# Nanobody Swaps on the Serine Face of a Carrier Domain

The most distinctive residue of this site is a serine in an Asp-Ser-Leu motif, the place where carrier domains typically receive their phosphopantetheine arm. The target is a carrier domain-containing protein from Myxococcota, and the binder is a nanobody. Every verdict on binding here is read from a computed prediction of the interface, and the structures are modelled too; nothing is measured.

Target sequence: MDRTKLLVFFHAEASEIAERDLGHATEDTLIADLGLDSLSVLELVGSLERELALELPTEALDGVETIGQLFDVIEARAPHARAS

Starting nanobody: QVQLVESGGGLVQAGGSLRLSCAASGLTRRPIAMGWFRQAPGKEREFVAAIVLFGITDYADSVKGRFTISRDNSKNTQYLQMNSLKPEDTAVYYCAAPLTRTGRGPGDYDYWGQGTQVTVSS

Here is the predicted structure of the unmutated complex.
Amino acid sequence: MDRTKLLVFFHAEASEIAERDLGHATEDTLIADLGLDSLSVLELVGSLERELALELPTEALDGVETIGQLFDVIEARAPHARAS
Amino acid sequence: QVQLVESGGGLVQAGGSLRLSCAASGLTRRPIAMGWFRQAPGKEREFVAAIVLFGITDYADSVKGRFTISRDNSKNTQYLQMNSLKPEDTAVYYCAAPLTRTGRGPGDYDYWGQGTQVTVSS
Repeated sequence: MDRTKLLVFFHAEASEIAERDLGHATEDTLIADLGLDSLSVLELVGSLERELALELPTEALDGVETIGQLFDVIEARAPHARAS
Repeated sequence: QVQLVESGGGLVQAGGSLRLSCAASGLTRRPIAMGWFRQAPGKEREFVAAIVLFGITDYADSVKGRFTISRDNSKNTQYLQMNSLKPEDTAVYYCAAPLTRTGRGPGDYDYWGQGTQVTVSS
């Protein structure tokens, strides 16, 4: 999975849920700094699970603070979609 | 069995500070959120603060800037730092945790502690 494509996808989903352009974001950006409220962030996680066909349980997200750390978890749990 | 236990309540003068703790046990999975509610005599239970994934926090308008919720990353324990306390903050404070969701309503939370009394004298 290409990290650049994943970042574009994440930004688009987060912006849609927030109903605004969240501005410039990189893998070093703190997710908490995106301005999403508590319900929006849970909706975002659910959207990522559906669109990426993977599970992101709460304990897997423990300690995740940045977008890049979230991508590390996604990559570790991603099915091998290119091979299937 | 799931158990939430609050501590740190007490009597304090207006302008003072208290730090509440909530220890959770019996949970098989880390909850997606932890919250605090309070109930003053003759009033309904009201939302105070919550902390969710990624360290995202939510506060009632009446406590913003004075209260800070935090969580110990190594265990299922949360804290409510209460500064600049006012007599209006006098209430029983409850720790709460949801099973599947979060929100500002008491109905969004499934597990509750027995409460700790906070009394702020003028």

Numbering runs sequentially along each chain. The target's serine is Ser38, beside a greasy groove lined by Ile31, Val41, Leu42, Val45 and Leu61, with an acidic rim that includes Glu49, Glu59, Asp62 and Glu65. In the starting model, the nanobody's Phe54 (CDR2) fills the groove, flanked by Leu53 and Ile56, while Arg29 and Arg30 (CDR1) face the rim. Each mutant is compared with the parent, the best design so far.

## 1. Arg30His and Phe54Pro

Arg30 pairs with the target's Asp62 and also touches Thr58. Phe54 lies against Ile31, Val41, Val45, Leu61 and Val64. The double swap is predicted to be harmful, and the parent stays. Neither new side chain is placed with confidence. Proline offers far less surface than phenylalanine to a greasy groove, a likely part of the loss, though His30 may share the blame.

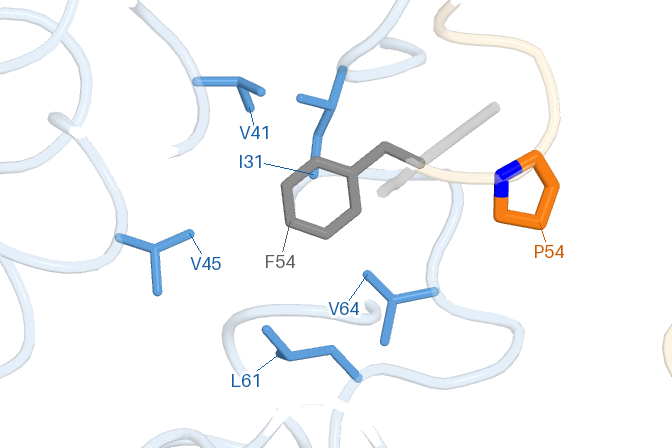
Phe54Pro laid onto the earlier design's pose, near target Ile31, Val41, Val45, Leu61 and Val64; old side chain gray, new one orange, target residues blue. Only one of the repeated predictions is pictured each time, with dashes for its possible hydrogen bonds; the text follows the consensus of the predictions, so the two can differ.

## 2. Arg29Ser and Ile32Leu

Both swaps are in CDR1. Arg29 forms a salt bridge with the target's Glu59, and Ile32 rests on Leu42 and Thr58. Computed binding neither rises nor falls appreciably, so the parent is kept. Ser29 only grazes Glu59, and Leu32 holds Leu42 but lets go of Thr58. Perhaps the salt bridge contributes little, since an exposed charge pair often does.

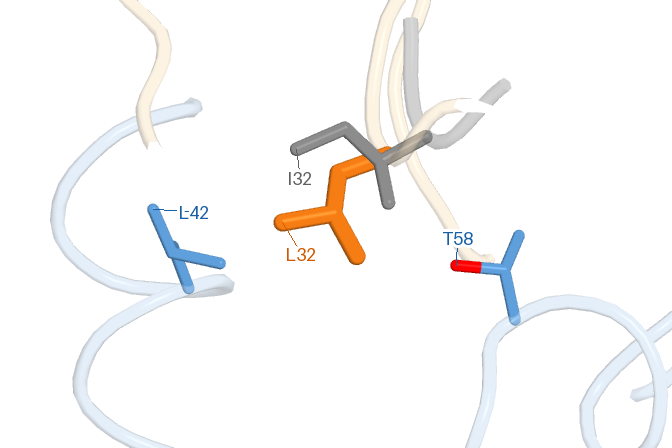
Ile32Leu, with target Leu42 and Thr58.

## 3. Ile32Thr and Phe54Ile

Ile32 touches Leu42 and Thr58 of the target, and Phe54 occupies the groove. This mutant comes out far behind in the prediction; the parent remains. The model settles on no reliable position for either replacement. Both swaps shrink greasy surface, and Thr32 adds polarity, which probably hurts, but the pair cannot be separated.

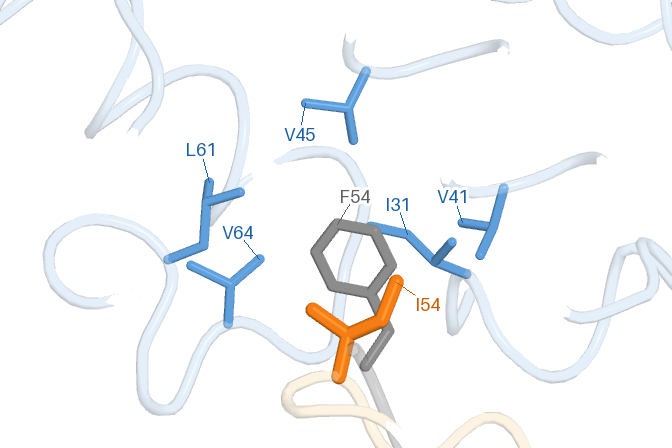
Phe54Ile laid onto the earlier design's pose, near target Ile31, Val41, Val45, Leu61 and Val64.

## 4. Gly55Asn and Asp58Glu

These CDR2 positions do little in the parent: Gly55 has no steady target contact, and Asp58 just reaches Ser38. Together, the swaps are predicted to be helpful, and the mutant becomes the new parent. Asn55 now hydrogen-bonds to the target's Glu65, while Glu58 hydrogen-bonds to Ser38 and to its backbone. The longer acid probably reaches the serine better, even with the like charge of Asp37 close by.

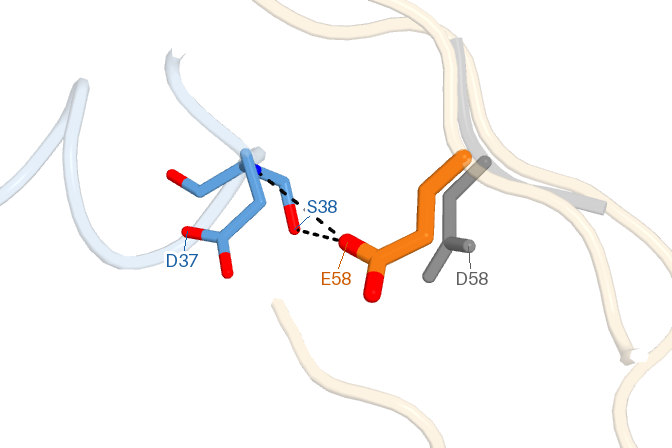
Asp58Glu, with target Asp37 and Ser38.

## 5. Ile32Tyr and Phe54Tyr

In the new parent Ile32 touches only Leu42, and Phe54 keeps its five groove contacts. Putting tyrosine at both positions is predicted to destabilize the complex severely, so the parent stands. Neither tyrosine gets a trustworthy placement. Tyr54 keeps an aromatic ring but brings a polar hydroxyl toward greasy neighbors, a plausible cost; the share due to Tyr32 is unknown.

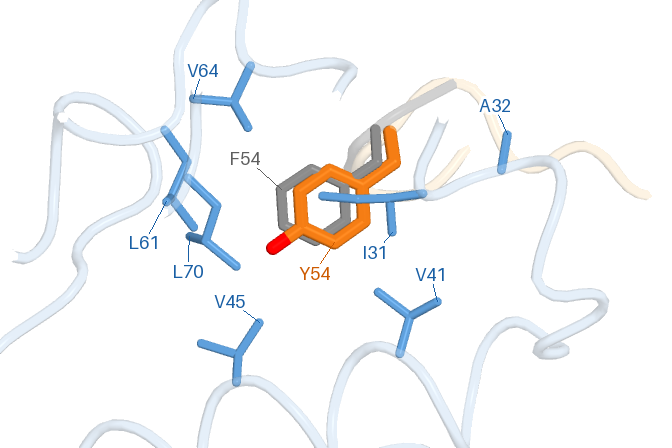
Phe54Tyr, with target Ile31, Ala32, Val41, Val45, Leu61, Val64 and Leu70.

## 6. Arg30Tyr and Asn55Tyr

Arg30 bridges to Asp62 and touches Thr58, and Asn55 hydrogen-bonds to Glu65. With tyrosine in both places, computed binding goes down sharply, and the parent is retained. The modelled contacts at both sites become unreliable. Tyrosine cannot replace arginine's positive charge beside Asp62, and it is much bulkier than asparagine; either may matter.

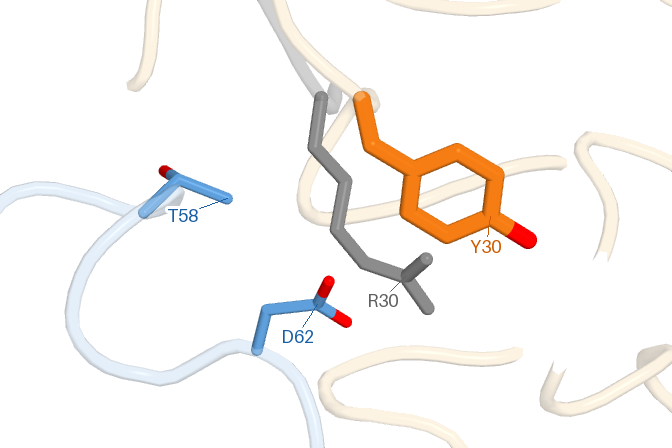
Arg30Tyr laid onto the earlier design's pose, near target Thr58 and Asp62.

## 7. Arg29Ile, Arg30Pro, Val52Ala and Pro98Leu

Arg29 now only brushes Glu59, while Arg30 keeps its bridge to Asp62 and its contact with Thr58. Val52 (CDR2) lies on Ser38, and Pro98 (CDR3) has no steady target contact. The four-swap mutant comes out ahead in the prediction and becomes the parent. Ile29 rests on Glu59, Pro30 on Glu59 and Asp62, and Leu98 lightly meets Leu42. Ala52 touches Ser38 less than valine did. Elsewhere, the binder's Arg101 gains a salt bridge with Glu49, a natural pairing of opposite charges. No single swap can claim the gain.

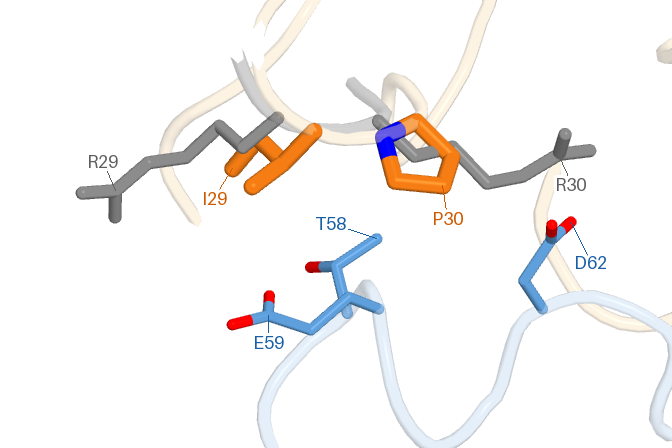
Arg29Ile and Arg30Pro, with target Thr58, Glu59 and Asp62.

## 8. Phe54Met and Arg101Phe

Phe54 still fills the groove, and Arg101 (CDR3) holds its new salt bridge with Glu49. Exchanging both is predicted to be strongly harmful; the parent is unchanged. The model is unsure of both new side chains. Methionine is greasy but lacks the aromatic ring, and Phe101 cannot pair with an acid, so either loss could contribute.

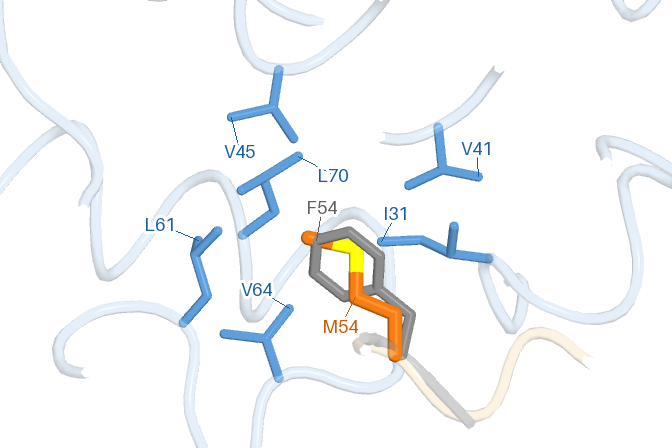
Phe54Met, with target Ile31, Val41, Val45, Leu61, Val64 and Leu70.

## 9. Leu98Ile and Gly105Met

Both swaps are in CDR3, where Leu98 lightly meets Leu42 and Gly105 has no steady target contact. They are predicted to be harmless, leaving binding about level, and the parent is kept. Neither Ile98 nor Met105 holds a steady contact. The Arg101 bridge to Glu49 disappears, while the binder's Thr102 gains packing and a hydrogen bond at Ser38. These changes may offset each other.

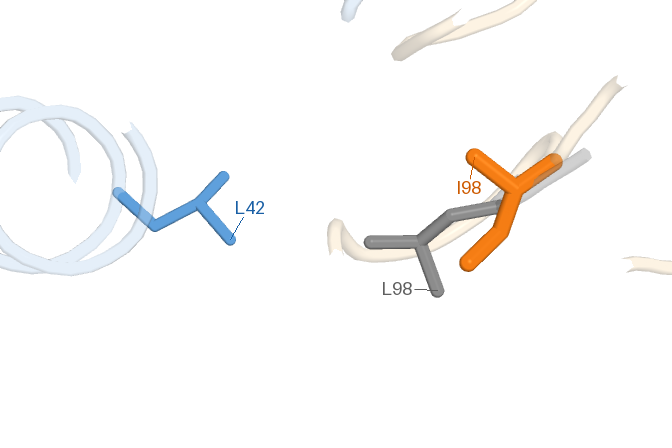
Leu98Ile, with target Leu42.

## 10. Ala52Ser and Asn55Asp

Ala52 sits lightly by Ser38, and Asn55 hydrogen-bonds to Glu65. The mutant falls far behind in the prediction, so the parent holds its place. Confidence in both local contacts is lost. Asp55 would bring a negative charge toward the acidic Glu65, a likely source of repulsion, though Ser52 is not cleared.

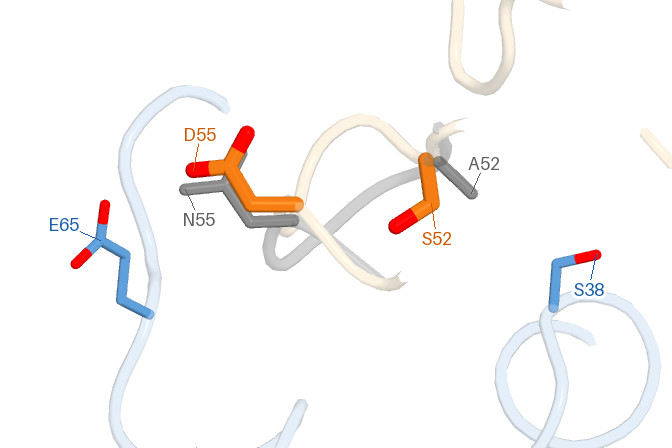
Ala52Ser and Asn55Asp laid onto the earlier design's pose, near target Ser38 and Glu65.

## 11. Ile29Arg, Pro30Arg, Asn55Gly and Glu58Asp

These swaps restore the starting residues at four positions. Ile29 rests on Glu59, Pro30 on Glu59 and Asp62, Asn55 bonds to Glu65, and Glu58 bonds to Ser38. Computed binding drops heavily, and the parent stays. Arg30 recovers its salt bridge with Asp62, Asp58 keeps its hydrogen bonds at Ser38, and Arg101 packs on Leu42. Arg29 and Gly55, however, have no steady target contact. Losing the Asn55 bond may matter, but the contacts do not fully explain so large a fall.

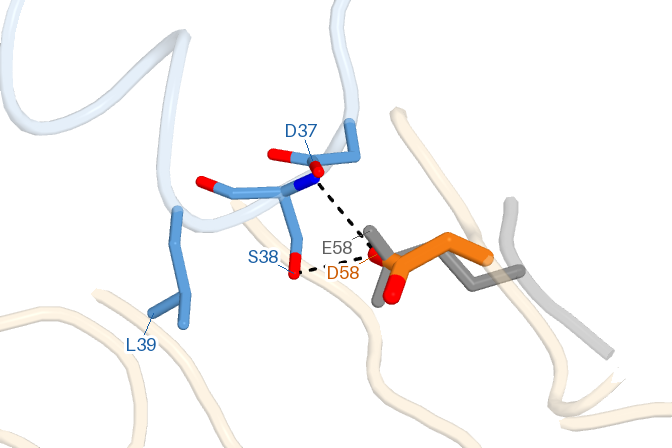
Glu58Asp, with target Asp37, Ser38 and Leu39.

## 12. Ile29Ser and Pro30Ile

Ile29 lies on Glu59, and Pro30 on Glu59 and Asp62. For this pair the prediction shows essentially no change, and the parent is not replaced. Ser29 only skims Glu59, but Ile30 touches Thr58, Glu59 and Asp62, and its backbone hydrogen-bonds to Glu59. The binder's Asn73 also gains a hydrogen bond to Asp62. The larger Ile30 perhaps makes up for the smaller Ser29.

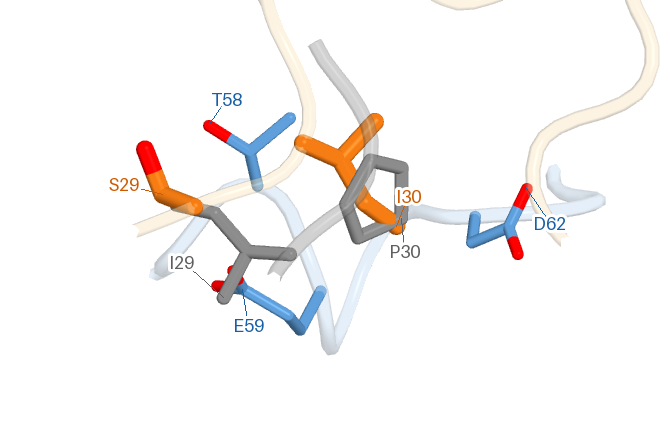
Ile29Ser and Pro30Ile, with target Thr58, Glu59 and Asp62.

## 13. Ile29Leu, Leu53Met, Phe54Thr and Gly105Arg

Ile29 touches Glu59, Leu53 covers Leu61, Phe54 fills the groove, and Gly105 makes no steady contact. The combination is predicted to destabilize the complex badly, and the parent remains. All four replacements lack a dependable placement. Thr54 is small and partly polar where phenylalanine was large and greasy, a probable contributor among four candidates.

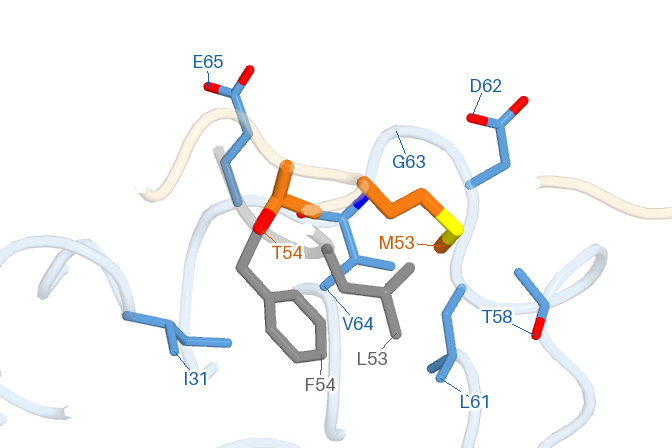
Leu53Met and Phe54Thr laid onto the earlier design's pose, near target Ile31, Thr58, Leu61, Asp62, Gly63, Val64 and Glu65.

## 14. Ile32Trp and Ile56Val

Ile32 touches only Leu42, while Ile56 (CDR2) lies on Ala32, Asp37 and Val41. The two swaps are predicted to stabilize the complex, and this mutant becomes the parent. Trp32 spreads over Leu42, Val45, Thr58 and Leu61. Val56 keeps Ala32 and Val41 but gives up Asp37. Pro30 also gains packing and a backbone hydrogen bond at Thr58. Tryptophan's broad aromatic surface suits these neighbors and probably helps, though Val56 arrives with it.

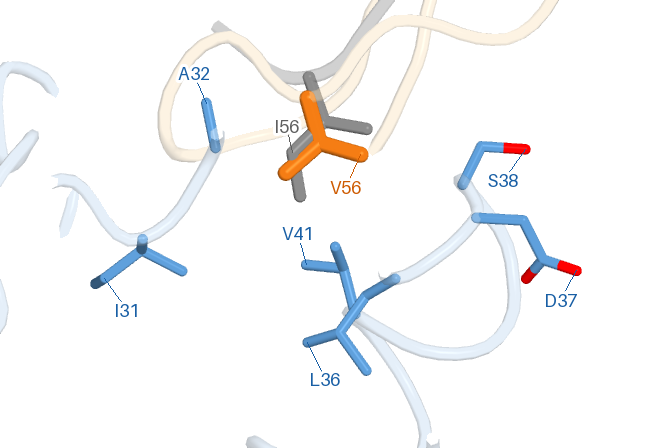
Ile56Val, with target Ile31, Ala32, Leu36, Asp37, Ser38 and Val41.

## 15. Val56Ile and Glu58Tyr

Val56 rests on Ala32 and Val41. Glu58 packs on Asp37 and Ser38 and hydrogen-bonds to Ser38 and its backbone. Here the mutant comes out far behind in the prediction, and the parent is kept. Ile56 retains both contacts. Tyr58 bonds to the backbone of Leu36, Asp37 and Ser38, but the bond to the serine's own side chain is gone, as is Ala52's packing there. Leu53 gains Thr58. Contacts this rich do not account for the size of the loss.

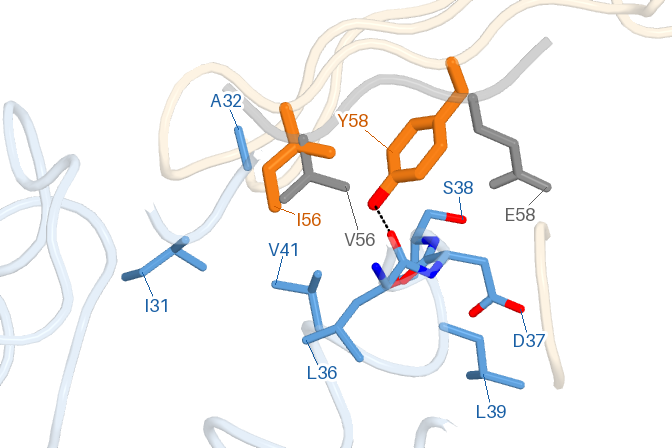
Val56Ile and Glu58Tyr, with target Ile31, Ala32, Leu36, Asp37, Ser38, Leu39 and Val41.

## 16. Ile29Leu, Leu53Phe, Val56Thr and Leu98Ser

Ile29 lies on Glu59, Leu53 on Leu61, Val56 on Ala32 and Val41, and Leu98 on Leu42. Changing all four is predicted to be severely harmful; the parent survives. None of the new side chains is confidently positioned. Thr56 and Ser98 put polar groups against greasy residues, a reasonable partial cause, but the swaps are not tested apart.

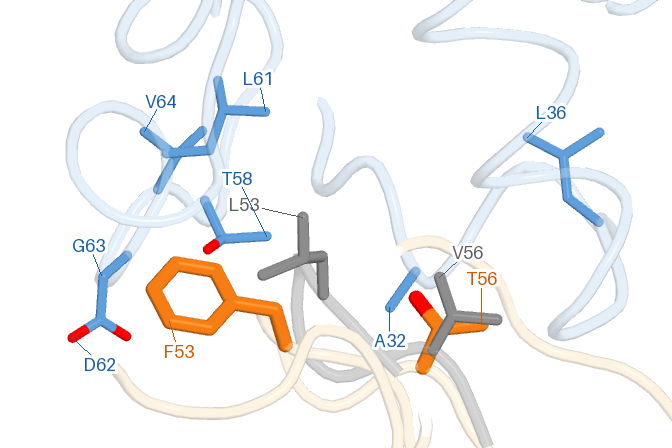
Leu53Phe and Val56Thr laid onto the earlier design's pose, near target Ala32, Leu36, Thr58, Leu61, Asp62, Gly63 and Val64.

## 17. Ala50Phe and Leu53Arg

Ala50 (CDR2) barely reaches Ser38, and Leu53 covers Leu61. Computed binding goes down by a wide margin, so the parent stays. Both positions lose their reliable contacts. Arg53 sets a charge against greasy Leu61, and Phe50 is far bulkier than alanine; either could be responsible.

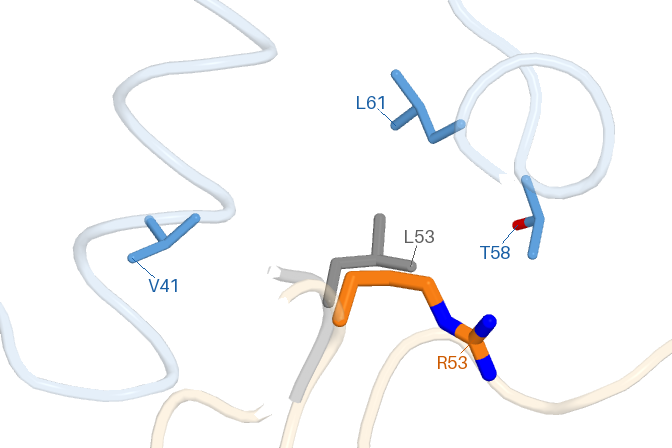
Leu53Arg, with target Val41, Thr58 and Leu61.

## The best design

The overall best is the mutant carrying Ile32Trp and Ile56Val on top of the earlier gains. It is predicted to bind far better than the starting nanobody, with a confidently modelled interface.

Final nanobody: QVQLVESGGGLVQAGGSLRLSCAASGLTIPPWAMGWFRQAPGKEREFVAAIALFNVTEYADSVKGRFTISRDNSKNTQYLQMNSLKPEDTAVYYCAALLTRTGRGPGDYDYWGQGTQVTVSS

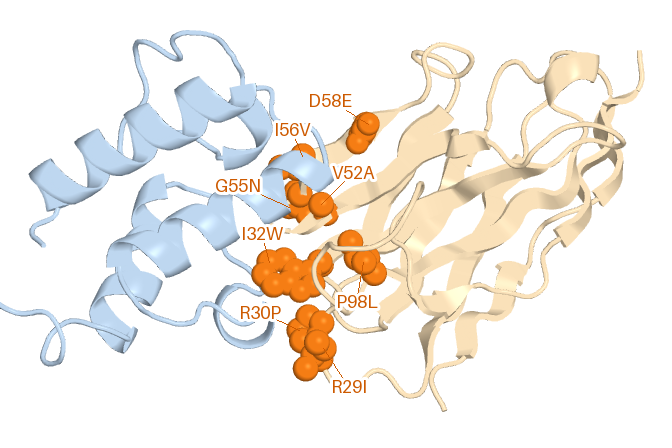
The whole final complex, target pale blue and binder pale orange, with side chains that differ from the start as orange spheres.

## What this target wants from a binder

The predictions favor a greasy center with a few well-placed polar contacts around it. Phe54 is the anchor: proline, isoleucine, tyrosine, methionine and threonine all accompany losses, though always alongside other swaps. Leu53, over Leu61, likewise appears only in losing combinations when changed. At position 32, tryptophan looks best and leucine is tolerated, while threonine and tyrosine fail in company with changes at Phe54. Position 56 favors a greasy branched side chain, valine or isoleucine.

Around Ser38, the predictions favor Glu58 with a small Ala52 nearby. Asn55 suits Glu65; tyrosine, aspartate and glycine there all coincide with large losses. At the acidic rim, positions 29 and 30 need no arginine: Ile29 with Pro30 does well, and Ser29 with Ile30 does about as well. The Arg101 bridge to Glu49 looks useful but not essential, since one mutant loses it at no predicted cost.

What to avoid, on these predictions, is polarity or charge against the groove, extra negative charge beside Glu65, and bulk at position 50. Because every mutant combines swaps, these remain inferences about single positions.